Substitutions in a minibinder against a Nocardia DUF4254 domain-containing protein

Target sequence: MNNTCPDPYPLPGKDLLLAACRGMPMLDPTHPMLDAAAELAKVHETREVTATCDGVKLALRRMELIRVIDEWIAQVAPPPFPAATLHTETVGQIVDRLAQLTNQTFIALAHAPADLYQDSWARLWDLASGYQDLIDELHNRTRRLPSTFLDLW

Starting binder sequence: DRREIIQKLWKRMFTLSEALISIASSSSGSSSVEKAYEIVVKAYYVLEKLLERYPKRIASGDDDDDVEELAELAERLLREAEEELEENRRRS

Backbone model:
Amino acid sequence: MNNTCPDPYPLPGKDLLLAACRGMPMLDPTHPMLDAAAELAKVHETREVTATCDGVKLALRRMELIRVIDEWIAQVAPPPFPAATLHTETVGQIVDRLAQLTNQTFIALAHAPADLYQDSWARLWDLASGYQDLIDELHNRTRRLPSTFLDLW
Amino acid sequence: DRREIIQKLWKRMFTLSEALISIASSSSGSSSVEKAYEIVVKAYYVLEKLLERYPKRIASGDDDDDVEELAELAERLLREAEEELEENRRRS
């Protein structure tokens, strides 16, 4: 057997997450976090073209999608070691920022001077790389996530 | 200009991606859909490299044939995927 068994619940890497935020379709059974990321990206896209339309509804949907991601992460991430470093944001919050910045980078490609586009692209890539570092540390149990609002229930 | 071409290629890929999801939802296991999806995945990674290389070309000031070659490759791949999807529609 040439292949090793993968972890039962692998956290998606930055390449898959970026693809989801950018709208890349998945033909195989979808991953709950990637599905939520793709929908977050559409929420941010809608907010940009619907400046005054039902902003409360979009904000509520955005918060729900963040919650969906954080619930899934709570189910699959291994418990951290006691000495694990506390992270400042939840995974859902980071994915939300990735989705927003993905849309902003496409807007910059369309309308911004080239150096401002380069800055936007670099910021997106830095955030994606930080996400990758975070999931690696979650797998290694050396990072722990902050409490969410919904954890209080 | 080249920025406009990049934007059009990304939009074209998005449109194709939405069509593929719609077809996959209504008919599973189609070889044309799977073939088109594989081509779109290849186009996605070509376009991602183009997004990275475009701003670096401006910063370097060098004439970078890679940007032109990547754009041409992405266009060809997207055309191939669209032809597979069109062929699927004509058969269904």

All structures and changes in binding described here are computed predictions, with none measured by experiment.

Step 1. R3->G/E48->W/A59->L ranks far worse than the starting design and is discarded. The binder gives up the R3 side chain, which hydrogen-bonds to the backbone of target L109 and A112, and the E48 charge that pairs with target R22; loop residue A59 only grazes target Q118. The variant cannot be placed reliably on the target, so its new contacts are unknown.

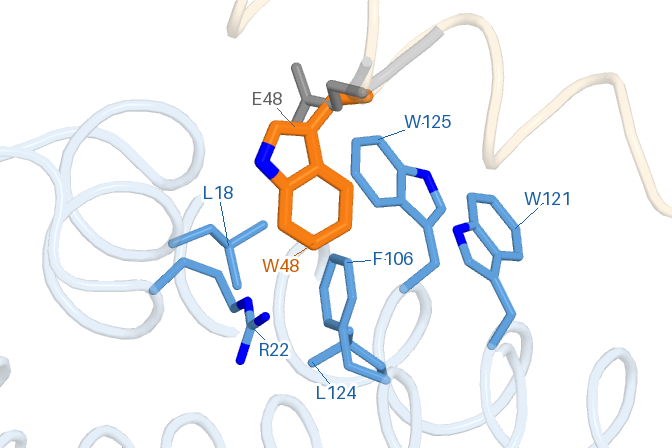
Binder E48->W near target R22, F106 and W121, with the old side chain gray, the new one orange and target residues blue. In every panel, a dashed line is a polar contact in that particular model; the text counts only contacts that most of the models share.

Step 2. F14->R/I21->E/P55->G improves predicted binding and becomes the best design so far. On binder helix 1, position 14 trades packing against target R22, G23 and F106 for a salt bridge to target E45, while position 21 trades target P25 for a salt bridge to target K42. Complementary charges plausibly outweigh the packing that position 55 loses on target Y117 and Q118, although the substitutions are not tested separately.

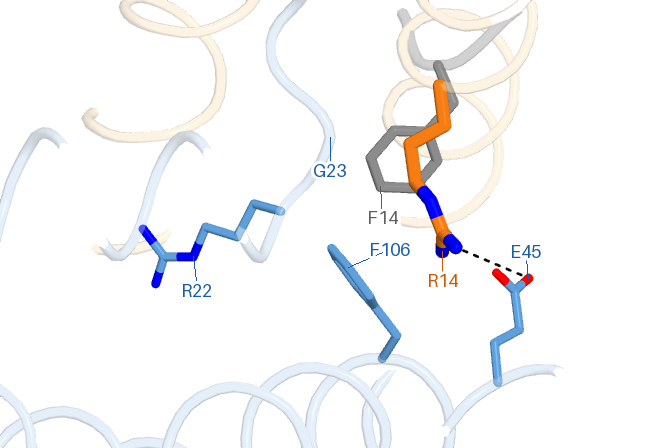
Binder F14->R with target R22, G23, E45 and F106.

Step 3. Q7->E leaves predicted binding essentially unchanged and is not kept. This helix 1 side chain stays against target A110 but leaves target L109, suggesting that the site tolerates a negative charge at this stage.

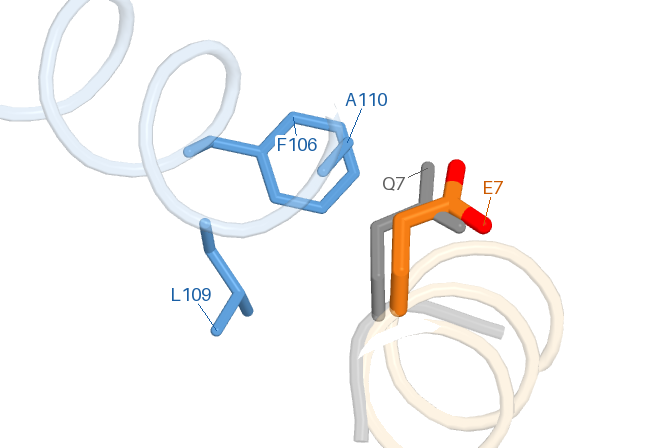
Binder Q7->E beside target F106, L109 and A110.

Step 4. R3->L/E52->Y ranks far worse than the best design so far. Binder L3 still rests on target L109, but its hydrocarbon side chain cannot reproduce arginine's hydrogen bonds to the backbone of target A108, L109 and A112. That loss is the likelier cause, since Y52 on helix 2 makes fuller contact with target W121 than the glutamate does.

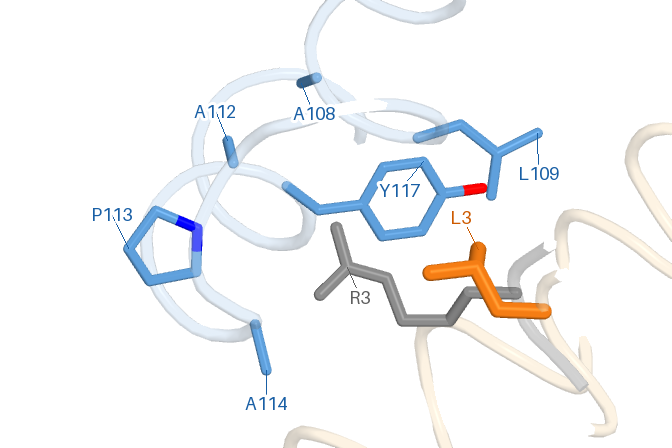
Binder R3->L with target A108, L109, A112 and A114.

Step 5. R57->P ranks better and is carried forward. The arginine in this binder loop has no stable target contact, and proline only brushes target Q118. Elsewhere, binder Q7 and L51 gain hydrogen bonds to target F106 and Y117, respectively, and binder K56 settles against target W121. Proline restricts the backbone and may help indirectly by shaping the loop.

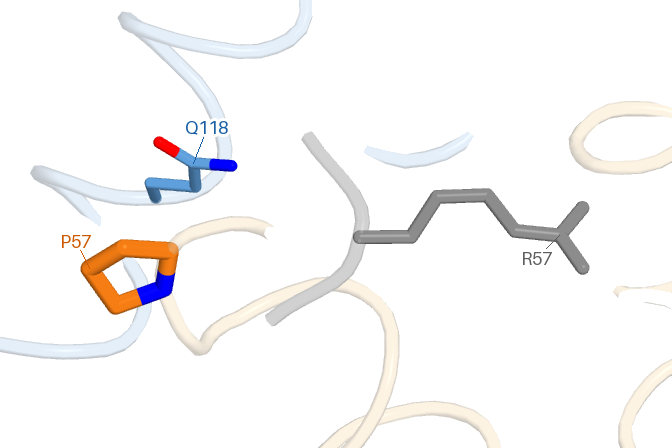
Binder R57->P near target Q118, with the old binder superimposed on the new pose.

Step 6. With W10->Y/Y44->F, predicted binding is reduced, and neither substitution is kept. Binder Y10 still lies against target R22 and F106 but lacks tryptophan's hydrogen bond to the R22 backbone. On helix 2, F44 preserves the packing on target A19, R22 and M24 while shedding a hydroxyl. Either change could contribute.

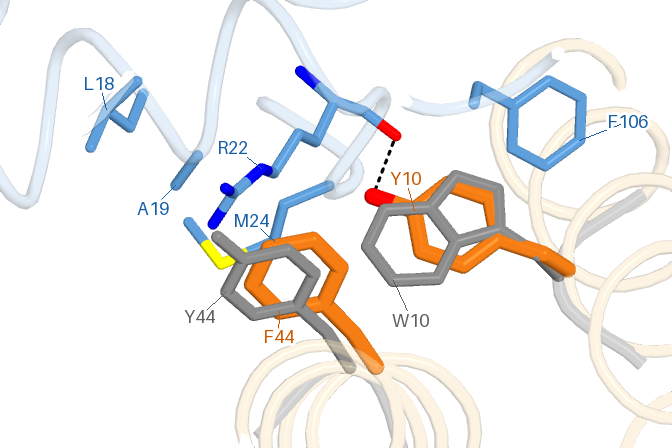
Binder W10->Y/Y44->F among target A19, R22, M24 and F106.

Step 7. Y37->T/E52->R/G55->R greatly reduces predicted binding and is set aside. These helix 2 substitutions remove a ring that covers target P25, M26 and L27 and introduce long, positively charged side chains near target W121. No dependable model of the complex emerges, so contacts cannot identify the cause.

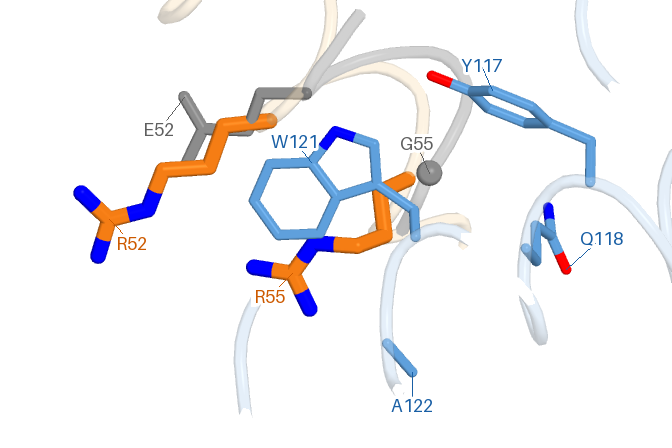
Binder E52->R/G55->R with target Y117, Q118 and W121.

Step 8. R14->L/K56->Q ranks worse and is dropped. Binder L14 touches target G23 but cannot maintain the salt bridge to target E45, and loop residue Q56 retains little of lysine's contact with target W121. Binder Q7 also loses its hold on target F106. The missing charge pair is a plausible cost, though it is not isolated.

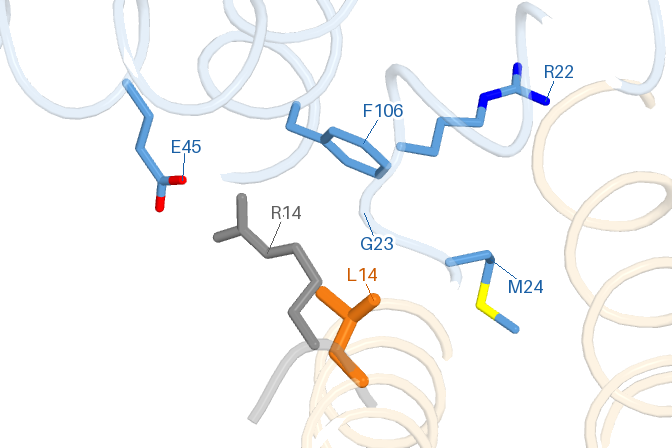
Binder R14->L near target G23, E45 and F106.

Step 9. Predicted binding is sharply reduced by L20->F/Y44->R, which is not retained. Binder position 20 loses its contact with target P25. Binder R44 keeps target A19 and M24 and hydrogen-bonds to the P25 backbone, but no longer lies against target R22, perhaps because the two arginines repel.

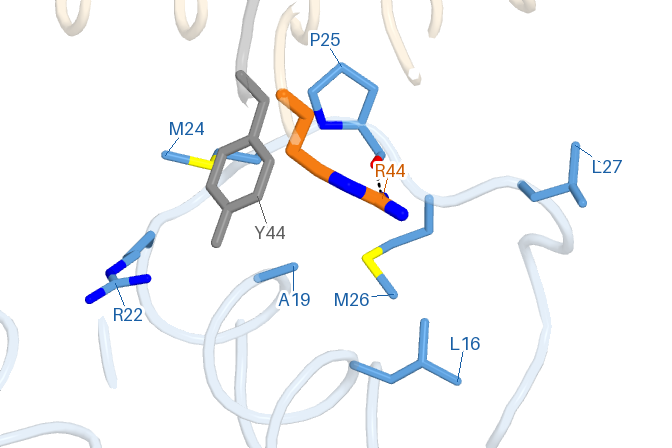
Binder Y44->R with target A19, R22, M24 and P25.

Step 10. P57->T ranks worse, so proline stays. Threonine loses the glancing contact with target Q118, and farther away binder Q7 and K11 disengage from target F106. As in step 5, the result fits an indirect role for proline in positioning the binder.

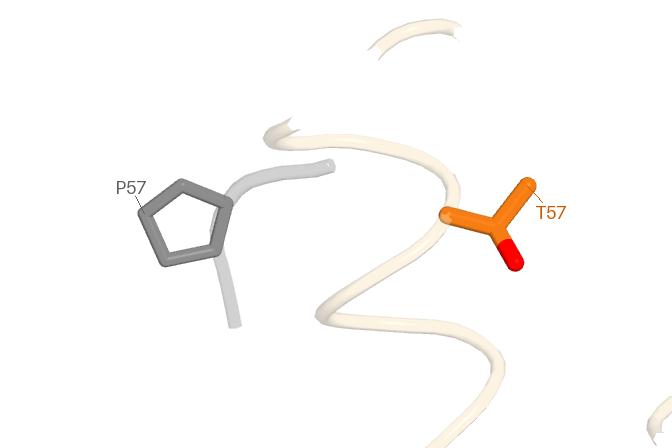
Binder P57->T, with the old binder overlaid on the new pose and no target residue near enough to draw.

Step 11. D1->G/Y37->L improves predicted binding, giving a new best design so far. Binder position 1 has no lasting target contact before or after. On helix 2, L37 keeps target P25 and L27 while releasing M26, and binder E21 and V41 gain packing on target P25 and L27, respectively. The smaller leucine may let this nonpolar target loop fit more closely, but a contribution from G1 cannot be excluded.

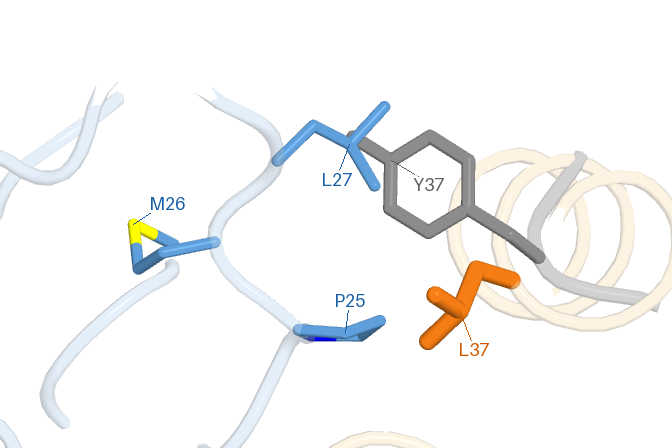
Binder Y37->L beside target P25, M26 and L27.

Step 12. K11->D reduces predicted binding and is rejected. The helix 1 lysine lies against target F106, probably through its long aliphatic stem, whereas the short, charged aspartate makes no stable contact. Neighboring binder W10 also loses target T102 and L109.

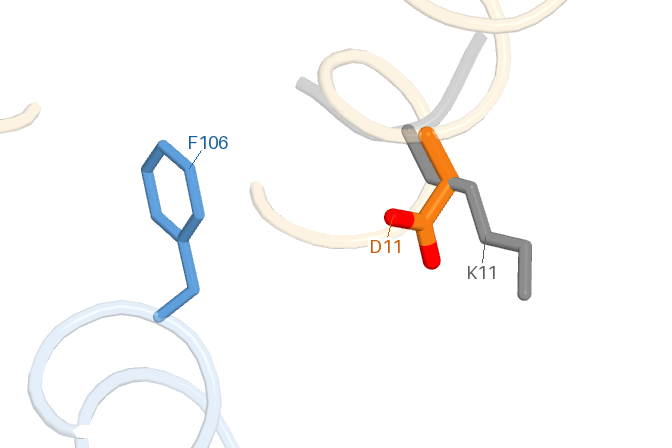
Binder K11->D with target F106.

Step 13. I5->R/Y44->F ranks far worse and is not adopted. Neither residue at binder position 5 engages the target consistently. Binder F44 keeps the ring contacts but lacks the hydrogen bond that Y44 makes to target R22 in the best design so far, which makes it the likelier source of the loss.

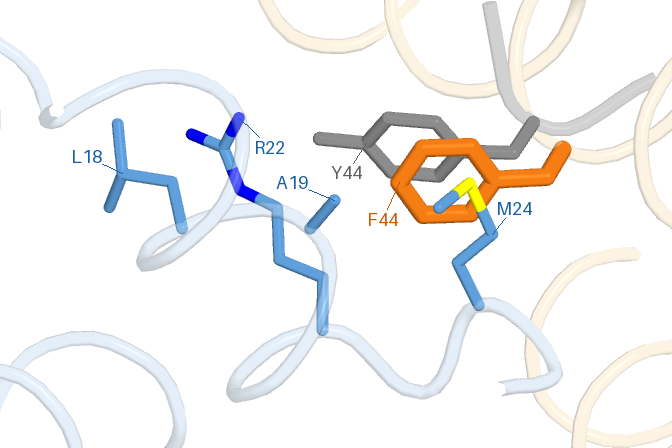
Binder Y44->F near target L18, A19, R22 and M24.

Step 14. For R14->Q/Y44->F, predicted binding is greatly reduced, and the pair is discarded. Binder Q14 hydrogen-bonds to the backbone of target R22 but forfeits the salt bridge to target E45 and packing on target F106. Binder F44 again lacks its hydrogen bond. A new salt bridge from binder K11 to target E45 evidently does not compensate.

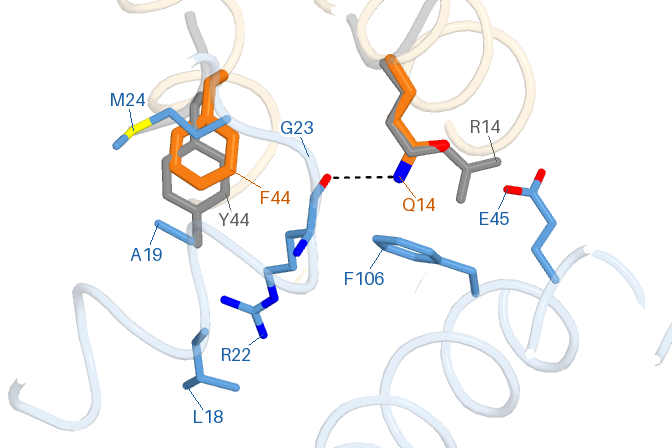
Binder R14->Q/Y44->F with target R22, M24, E45 and F106.

Step 15. Y44->F alone ranks far worse, so tyrosine remains. The ring still sits on target A19, R22 and M24, but the hydrogen bond to R22 disappears, and binder W10 loses target T102 and L109. Removing the hydroxyl is thus enough for a large predicted loss and could account for steps 13 and 14. It may help hold target R22 in an arrangement that suits both binder helices.

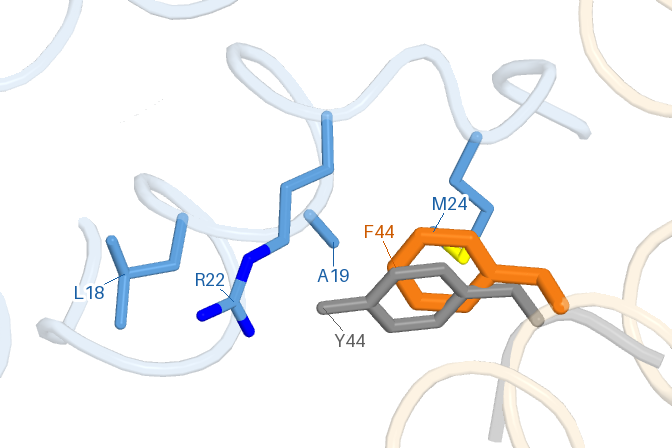
Binder Y44->F among target L18, A19, R22 and M24.

Step 16. W10->Y/V40->L/Y44->F ranks worse and is not kept. Binder Y10 preserves the hydrogen bond to the backbone of target R22 but does not reach target T102 or L109, while binder L40 contacts target P25 as valine does. Binder F44 loses its hydrogen bond and shifts from target A19 toward G23 and P25. New packing of binder L47 and L51 on target F106 may explain why the loss is milder than with Y44->F alone.

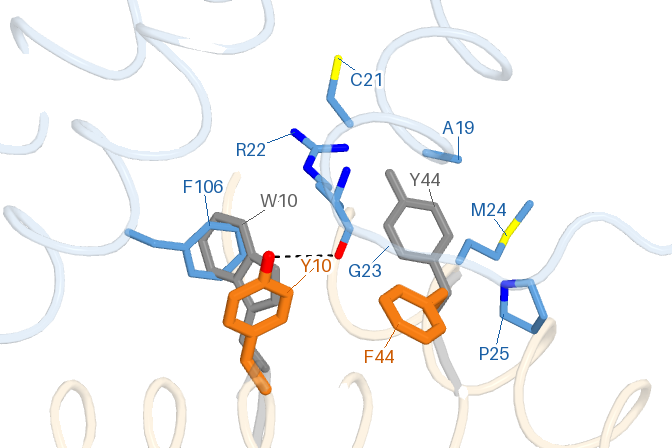
Binder W10->Y/Y44->F near target R22, G23, M24, P25 and F106.

Step 17. Q7->V/W10->Y/I58->R reduces predicted binding, leaving the best design so far in place. Binder V7 still touches target F106, L109 and A110 but cannot donate glutamine's hydrogen bond. Binder Y10 loses target T102 and L109 along with the hydrogen bond to target R22, and loop position 58 has no stable contact in either form. The helix 1 losses seem the more probable cause.

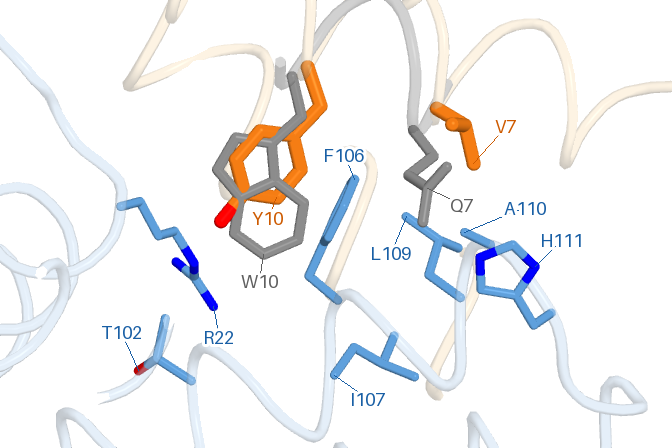
Binder Q7->V/W10->Y with target R22, T102, F106, L109 and A110.

The best design overall comes from step 11. It carries D1->G/F14->R/I21->E/Y37->L/P55->G/R57->P and ranks far better than the start, with a confidently predicted interface.

Final binder sequence: GRREIIQKLWKRMRTLSEALESIASSSSGSSSVEKALEIVVKAYYVLEKLLERYGKPIASGDDDDDVEELAELAERLLREAEEELEENRRRS

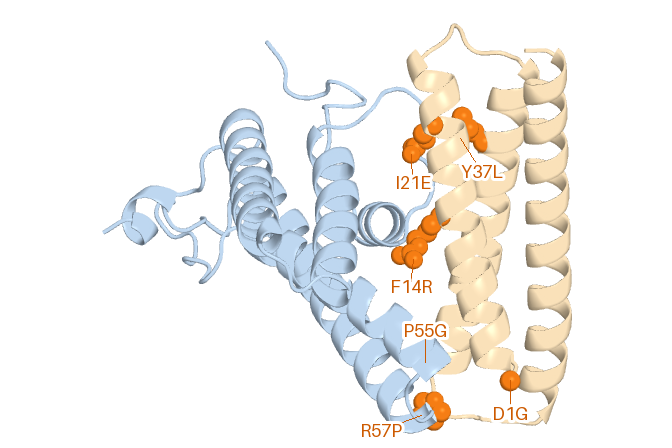
The whole final complex, with the target pale blue, the binder pale orange and side chains that differ from the start as orange spheres.

The predictions favor a binder that meets target R22 with aromatic side chains able to hydrogen-bond. The clearest case is tyrosine at binder position 44. Tryptophan at 10 also appears preferable, spanning target R22, T102, F106 and L109, although it is only replaced in combination. Along helix 1, the favored pattern includes arginine at 3 for the backbone of target A108, L109 and A112, lysine at 11 against target F106, and arginine at 14 opposite target E45. Binder position 7 tolerates glutamate where tested, but glutamine supplies a hydrogen bond in the final model.

Around target M24, P25 and L27, the predictions favor nonpolar packing from binder L37, V40 and V41. Binder E21 ends up hydrogen-bonded to the backbone of target M26 rather than paired with target K42. Binder L51, E52, Y54 and K56 cover target Y117 and W121, with proline preferred at nearby position 57.

The predictions disfavor phenylalanine at binder position 44, aspartate at 11 and threonine at 57, and, less certainly, loss of the arginine at 3 or 14. An added salt bridge is not sufficient in itself: the one between binder E48 and target R22 recurs in variants that rank worse and is absent from the final model.